Side-chain replacements in a nanobody against proteasome assembly chaperone 4

The starting design is a 117-residue nanobody (VHH), modelled against a site made mostly of β-strands on proteasome assembly chaperone 4.

Target sequence: MERPAAAGGGDVSLHNFSARLWEQLVHFHVMRLTDSLFLWVGATPHLRNLAVAMCTRYDSIPLSTALLGDTSDTMSTGLAQRLARKTSKQVFVSYNLPNTSSSFELLVESRIKEEMQAFPEKF

Starting nanobody: QWQLVESGGGLVQAGGSLRLSCTASGFILEDYITGWYRQTAGNEREWVAFILSERLTVYADSVKGRFTISRDNAKNTVYLQMNSLKPEDTAVYYCAAHSYISFSLSWGQGTPVTVSS

Here is the predicted structure of the unmutated complex.
Amino acid sequence: MERPAAAGGGDVSLHNFSARLWEQLVHFHVMRLTDSLFLWVGATPHLRNLAVAMCTRYDSIPLSTALLGDTSDTMSTGLAQRLARKTSKQVFVSYNLPNTSSSFELLVESRIKEEMQAFPEKF
Amino acid sequence: QWQLVESGGGLVQAGGSLRLSCTASGFILEDYITGWYRQTAGNEREWVAFILSERLTVYADSVKGRFTISRDNAKNTVYLQMNSLKPEDTAVYYCAAHSYISFSLSWGQGTPVTVSS
Repeated sequence: MERPAAAGGGDVSLHNFSARLWEQLVHFHVMRLTDSLFLWVGATPHLRNLAVAMCTRYDSIPLSTALLGDTSDTMSTGLAQRLARKTSKQVFVSYNLPNTSSSFELLVESRIKEEMQAFPEKF
Repeated sequence: QWQLVESGGGLVQAGGSLRLSCTASGFILEDYITGWYRQTAGNEREWVAFILSERLTVYADSVKGRFTISRDNAKNTVYLQMNSLKPEDTAVYYCAAHSYISFSLSWGQGTPVTVSS
């Protein structure tokens, strides 16, 4: 992606929350910028995967691409794409939980959407 | 003990350049969202730039295209290259590290930058 990562300006908003999903304590970090959103999901403070997605006026389906990590990480790209569609923002996602099942990943996404409904100003 | 130490500030004419440095001790910068804030007299600190990884940097609109943030993990140091400086960039610049997991935030002491017309 050749475009700048974010168009900041004005306030940045940082929001952290955590949830126990099955046996795993999962931490979430949200950085909201004017027209961009960064979401980090993990158990320890590492950033291993990173994907970006954004809507364009010429394509109703958001474009997404992996920036870090291997091609087997579909959670970062998929979540970025779905959130970019939902928010109409440029969305970066870093999903850092290794070897999670599709069922677990649905719980992660569900928890994020709950937080978006409860604290929409943080997204 | 955790410390962030800024350096590189000074007096420069409009259109000039400065490079700020921030070295951390006691923790690994790579594990944090690191970046820079600035504060003008009588105002709240405003964010300037963050580096989240070598592939993800974000900038405030007022500095985009003029400032570049980078990180040298071997030296545990983050840099802010400031080009095409304007008098409006006059401020005290603070290095900061944000935790991914908690609300923890560490600050440096600040390095003043003055851009004369």

All structures and binding outcomes here are computed, with no experiment behind them. Numbering is sequential along each chain and follows no antibody scheme.

The nanobody's I33, F50, L52 and L56 cover a largely hydrophobic surface that includes target V12, M31, F38, L50 and F92, while its R55 reaches target L67 and L68. CDR3 hydrogen-bonds through its backbone to target N16 and sets Y100 and I101 against target W40. The framework meets the target's glycine-rich N-terminal stretch. Each variant is made from, and compared with, the best design so far, called the reference.

1. Model output for D31→P + L56→G is severely impaired binding. In the reference, D31 hydrogen-bonds to target H46, and L56 rests on target F38, L50 and F92. The variant cannot be placed reliably. Proline lacks the polar group and glycine has no side chain to bury, so either or both could be responsible.

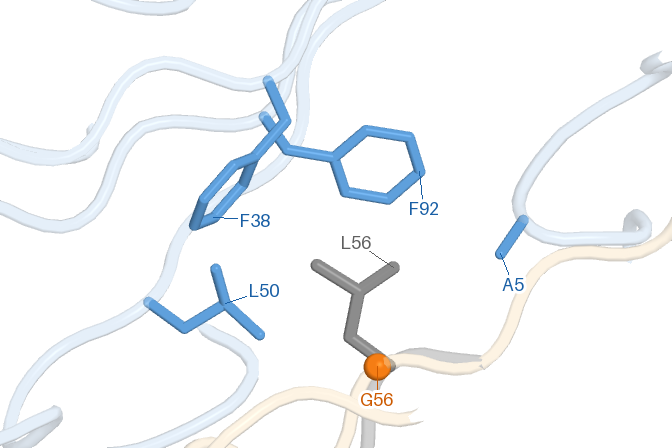
L56→G laid onto the earlier pose near target F38, L50 and F92, with the old side chain gray, the new residue orange and the target's residues blue. Each close-up shows one of several predicted models, with close polar atoms joined by dashes; only those that persist from model to model count as bonds in the text.

2. Predicted binding by the F103→S variant trails that of the reference. Both side chains only graze target N16, but the pose shifts: I33 trades target H29 for F38, W47 loses its hydrogen bond to target G10, and R55 leaves target L68. The cost may lie in that rearrangement, since the local contacts explain little.

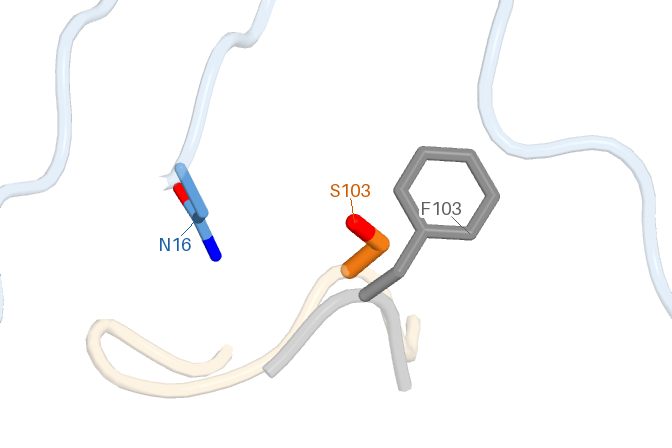
F103→S beside target N16.

3. For the D31→I variant, binding probably deteriorates sharply, and no dependable pose emerges. Isoleucine cannot reproduce the aspartate's hydrogen bond to target H46. Together with the earlier proline variant, this suggests that this CDR1 position needs a polar partner for the histidine.

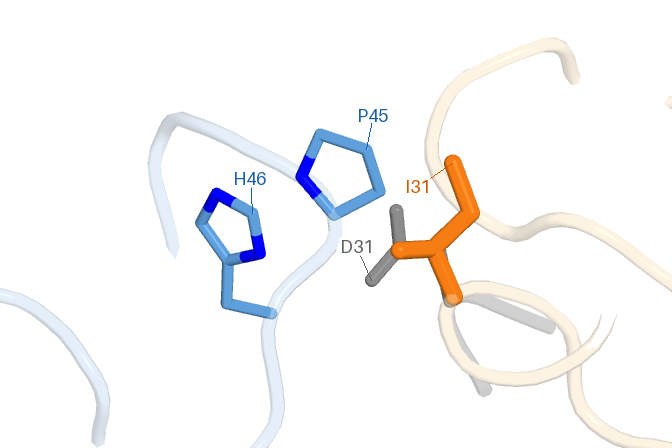
D31→I laid onto the earlier pose near target P45 and H46.

4. Computed affinity after F50→R stands far below that of the reference. The phenylalanine lies against target V12 and M31, whereas the arginine variant finds no convincing placement. A likely reason is the cost of burying a charge among nonpolar side chains.

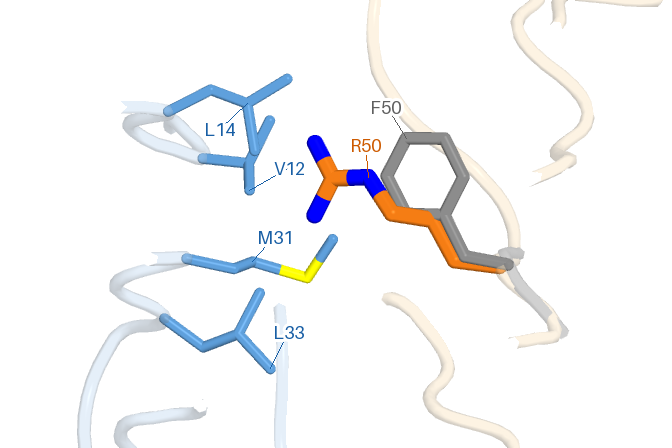
F50→R laid onto the earlier pose among target V12, L14, M31 and L33.

5. Carrying R55→V, the nanobody is predicted to bind better. Arginine contacts target L67 and L68 and hydrogen-bonds to the L67 backbone, while valine touches only L68. The pose shifts, bringing binder E54 onto target L68 and costing contacts with target G9, G10 and V12. A compact hydrophobic side chain may suit these leucines better than a long, charged one. This variant becomes the reference.

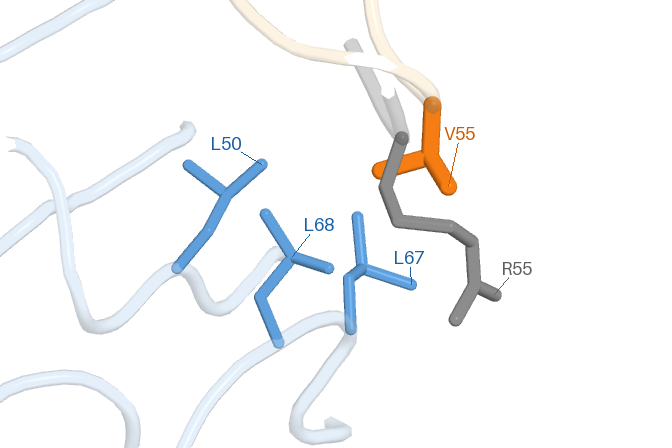
R55→V with target L50, L67 and L68.

6. The model reports greatly impaired binding for Y100→V + F103→V. V100 keeps the backbone hydrogen bond to target N16 and the contacts with H29 and W40, but touches target P45 in place of F38. V103 only brushes target N16, where the reference's phenylalanine now packs. Lost aromatic surface is a plausible cause, though the two effects cannot be separated.

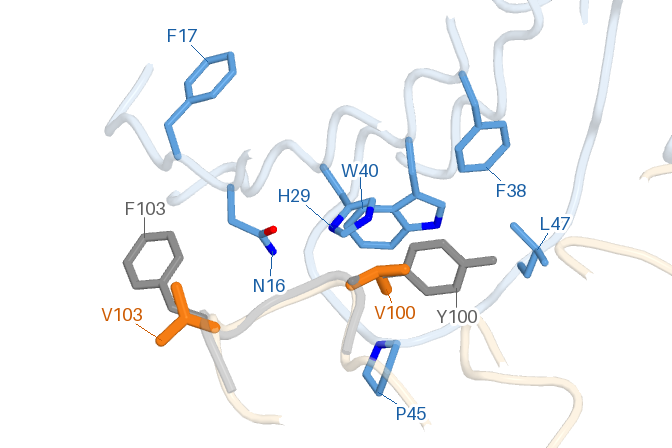
Y100→V + F103→V with target N16, H29, F38, W40 and P45.

7. Modelled binding by the S102→H variant resembles that of the reference. Both residues bond to target N16 through the backbone, which probably explains why the side chain matters little. Binder E54 leaves target L68 at no evident cost. The serine stays.

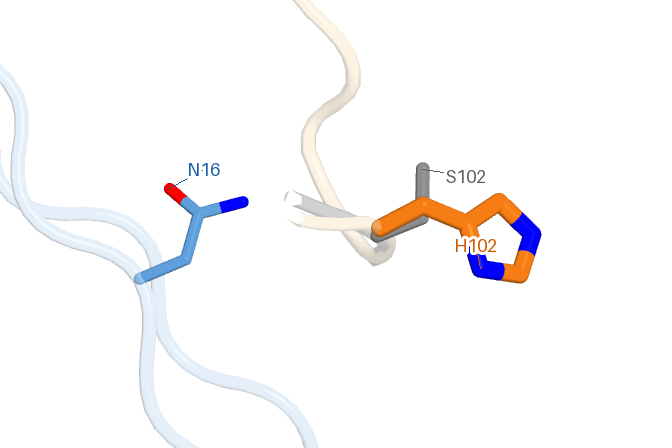
S102→H beside target N16.

8. For the L52→I variant, binding is expected to improve. Both isomers sit on target M31 and F38, but binder I33 now reaches target F38 too, while E54 loses target L68. Branching closer to the backbone may let the hydrophobic cluster fit more snugly. I52 joins V55 in the reference.

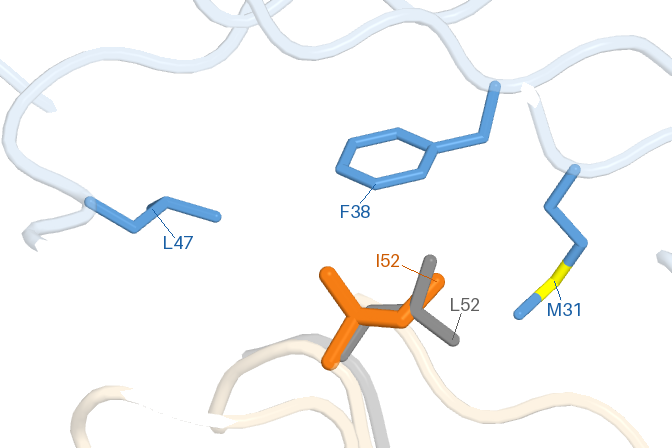
L52→I with target M31, F38 and L47.

9. Predicted affinity after Y59→S stands about level with that of the reference. The residue's main-chain hydrogen bond moves from the backbone of target G9 to that of A7. Such pairing apparently has little need of the ring. The reference keeps its tyrosine.

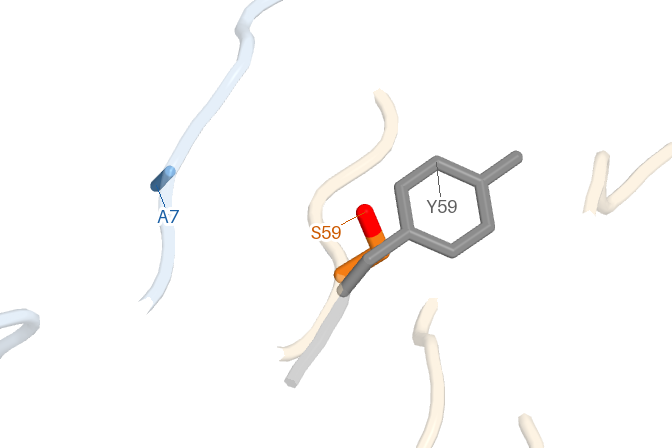
Y59→S beside target A7.

10. Carrying Y100→L, the nanobody has weaker computed binding than the reference. Leucine retains target N16, H29 and W40 but exchanges F38 for P45, and neighbouring binder I101 loses target T44. As with valine, an aliphatic side chain seems unable to span the aromatic patch that tyrosine covers.

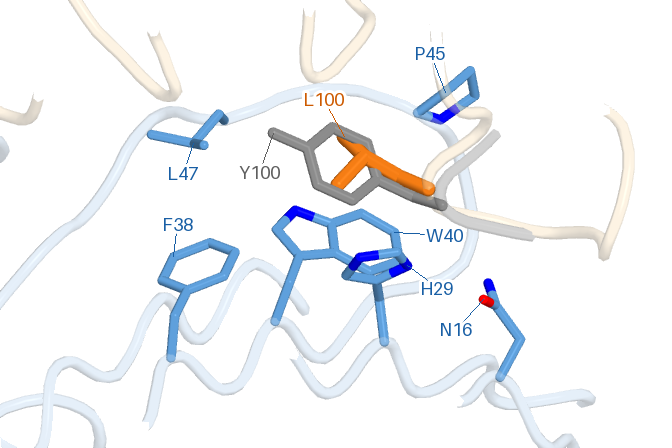
Y100→L with target N16, H29, F38, W40 and P45.

11. Model output for F50→L is impaired binding. Phenylalanine touches target V12 and M31 in this reference, while leucine reaches only M31, and binder I33 slips off target F38. The penalty is milder than with arginine, suggesting that both nonpolar character and size count here.

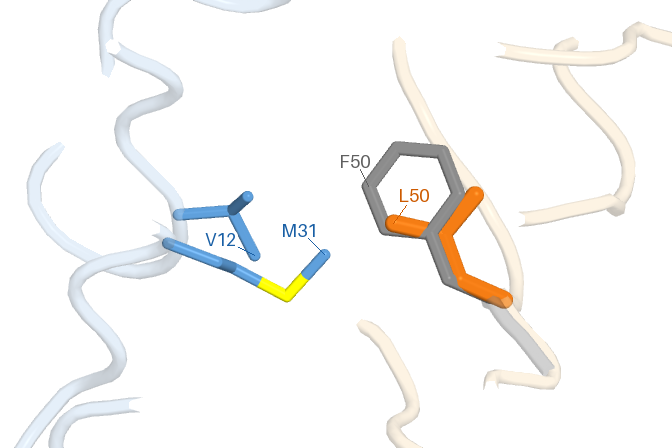
F50→L with target V12 and M31.

12. Predicted binding by the S53→M variant falls far behind that of the reference. Serine makes only glancing contact with target L47, L50 and L68, and with methionine the model settles on no reliable pose. Those leucines would suit methionine chemically, so lack of room is a plausible explanation.

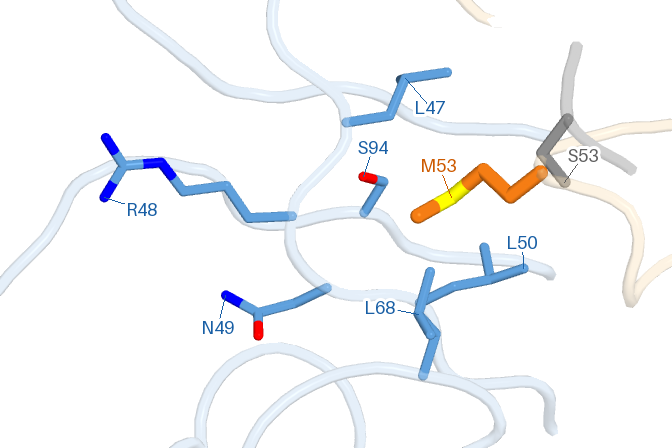
S53→M near target L47, L50 and L68.

13. For the S99→L variant, binding probably deteriorates a great deal. The serine's backbone hydrogen bond to target N16 disappears, and leucine finds no lasting contact. Binder Y32 and H98 gain target P45 and H29 respectively, but D31 loses its bond to target H46, W47 leaves target L33 and L56 leaves target F38. The small residue may support a CDR3 shape on which the wider interface depends.

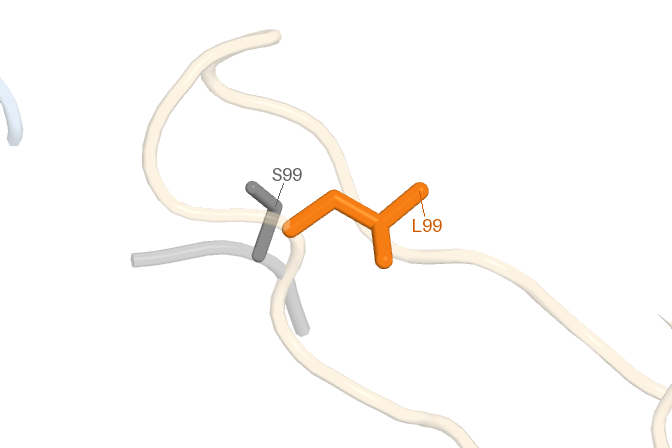
S99→L, with no target residue close enough to be drawn.

14. Computed affinity after Y100→L + I101→L stands far below that of the reference. L100 again misses target F38. L101 keeps the isoleucine's contacts with target H27, W40, T44 and P45 and adds a backbone hydrogen bond to H27, but binder S99 loses its bond to target N16. The drop exceeds that for Y100→L alone, so I101→L appears to add harm in this pairing, perhaps by distorting the loop.

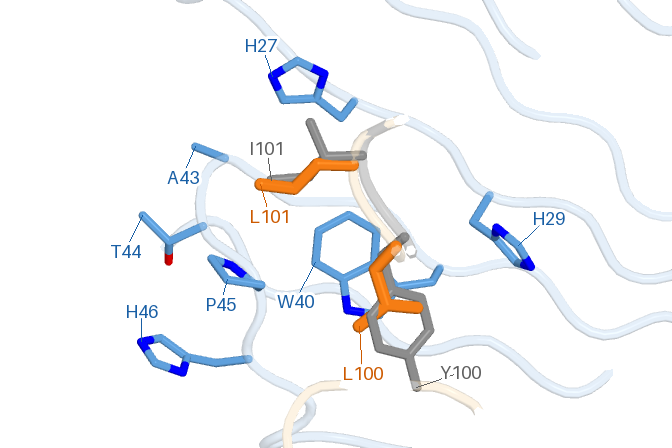
Y100→L + I101→L with target H27, H29, W40, T44 and P45.

15. Carrying F103→I, the nanobody is predicted to bind less well. Phenylalanine lies against target H15 and N16, and isoleucine keeps only N16. Binder Y100 gains target L47, but W47 loses target L33 and S99 loses its bond to target N16. The branched side chain may disturb the CDR3 backbone.

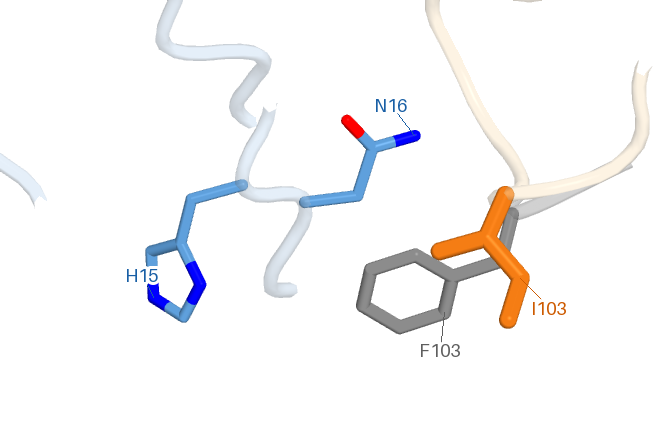
F103→I with target H15 and N16.

16. The model reports improved binding for F103→S + L105→T. Serine gives up the packing against target H15 and N16, merely skimming N16, and neither residue at binder position 105 touches the target consistently. The contacts do not explain the gain. F103→S alone is unfavorable in the starting design, but the background differs here, so L105→T cannot take sole credit. Both replacements are carried forward.

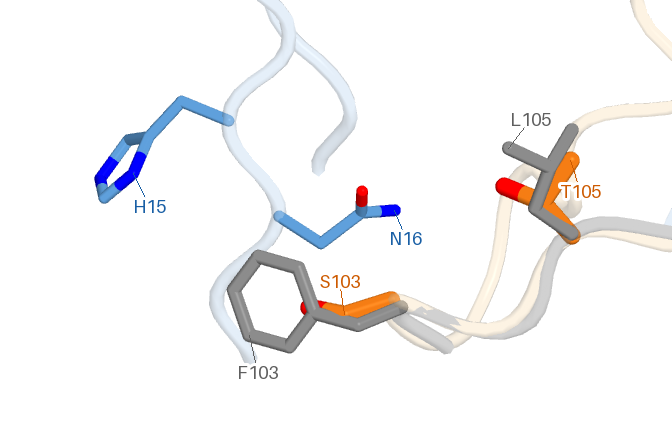
F103→S + L105→T with target H15 and N16.

17. Modelled binding by the I101→E variant trails that of the reference by a wide margin. Isoleucine contacts target H27, W40 and P45. Glutamate loses W40, and binder Y100 loses target P45. A carboxylate is probably a poor substitute for hydrocarbon against the tryptophan ring, and the isoleucine stays.

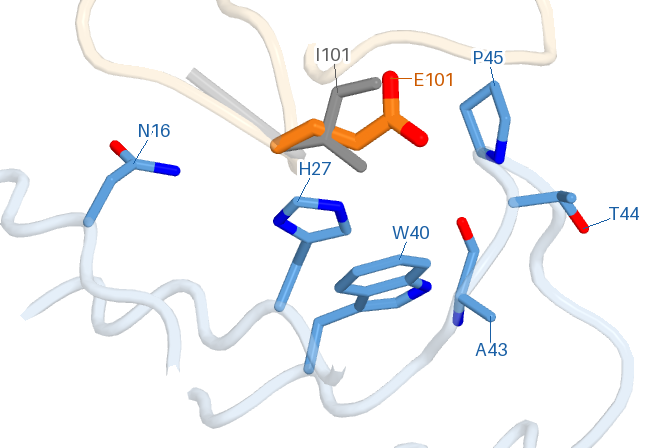
I101→E with target H27, W40 and P45.

The best design overall is variant 16, which carries L52→I + R55→V + F103→S + L105→T. Its interface is modelled with confidence, and its predicted binding is far better than that of the start.

Final nanobody: QWQLVESGGGLVQAGGSLRLSCTASGFILEDYITGWYRQTAGNEREWVAFIISEVLTVYADSVKGRFTISRDNAKNTVYLQMNSLKPEDTAVYYCAAHSYISSSTSWGQGTPVTVSS

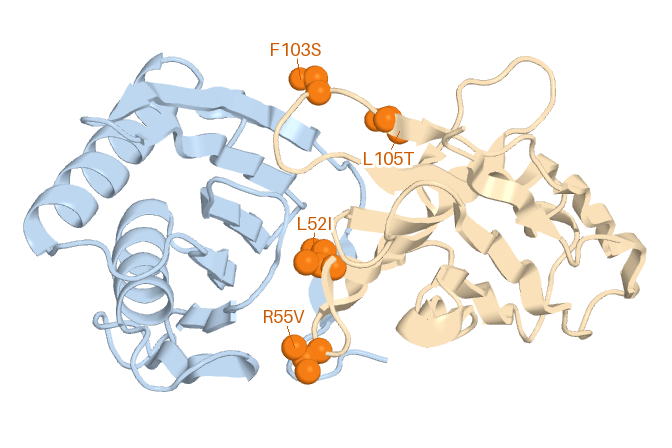
The whole final complex, with the target pale blue, the nanobody pale orange and the side chains that differ from the start as orange spheres.

For this target, the predictions favor a closely fitted hydrophobic centre, with binder positions 33, 50, 52 and 56 covering the surface around target M31 and F38. Among the residues tried, they prefer phenylalanine at 50, isoleucine at 52 and valine at 55, next to target L68. In CDR3 they favor aromatic Y100 and nonpolar I101 against target W40, along with a backbone able to bond to target N16. Aspartate suits position 31, opposite target H46. Small polar residues at 103 and 105 do well as a pair, and positions 59 and 102, which bind through the backbone, each tolerate the replacement tried.

The predictions argue against charge at 50 or 101, smaller aliphatic residues at 50 or 100, a nonpolar residue at 31, and bulky replacements for the serines at 53 and 99.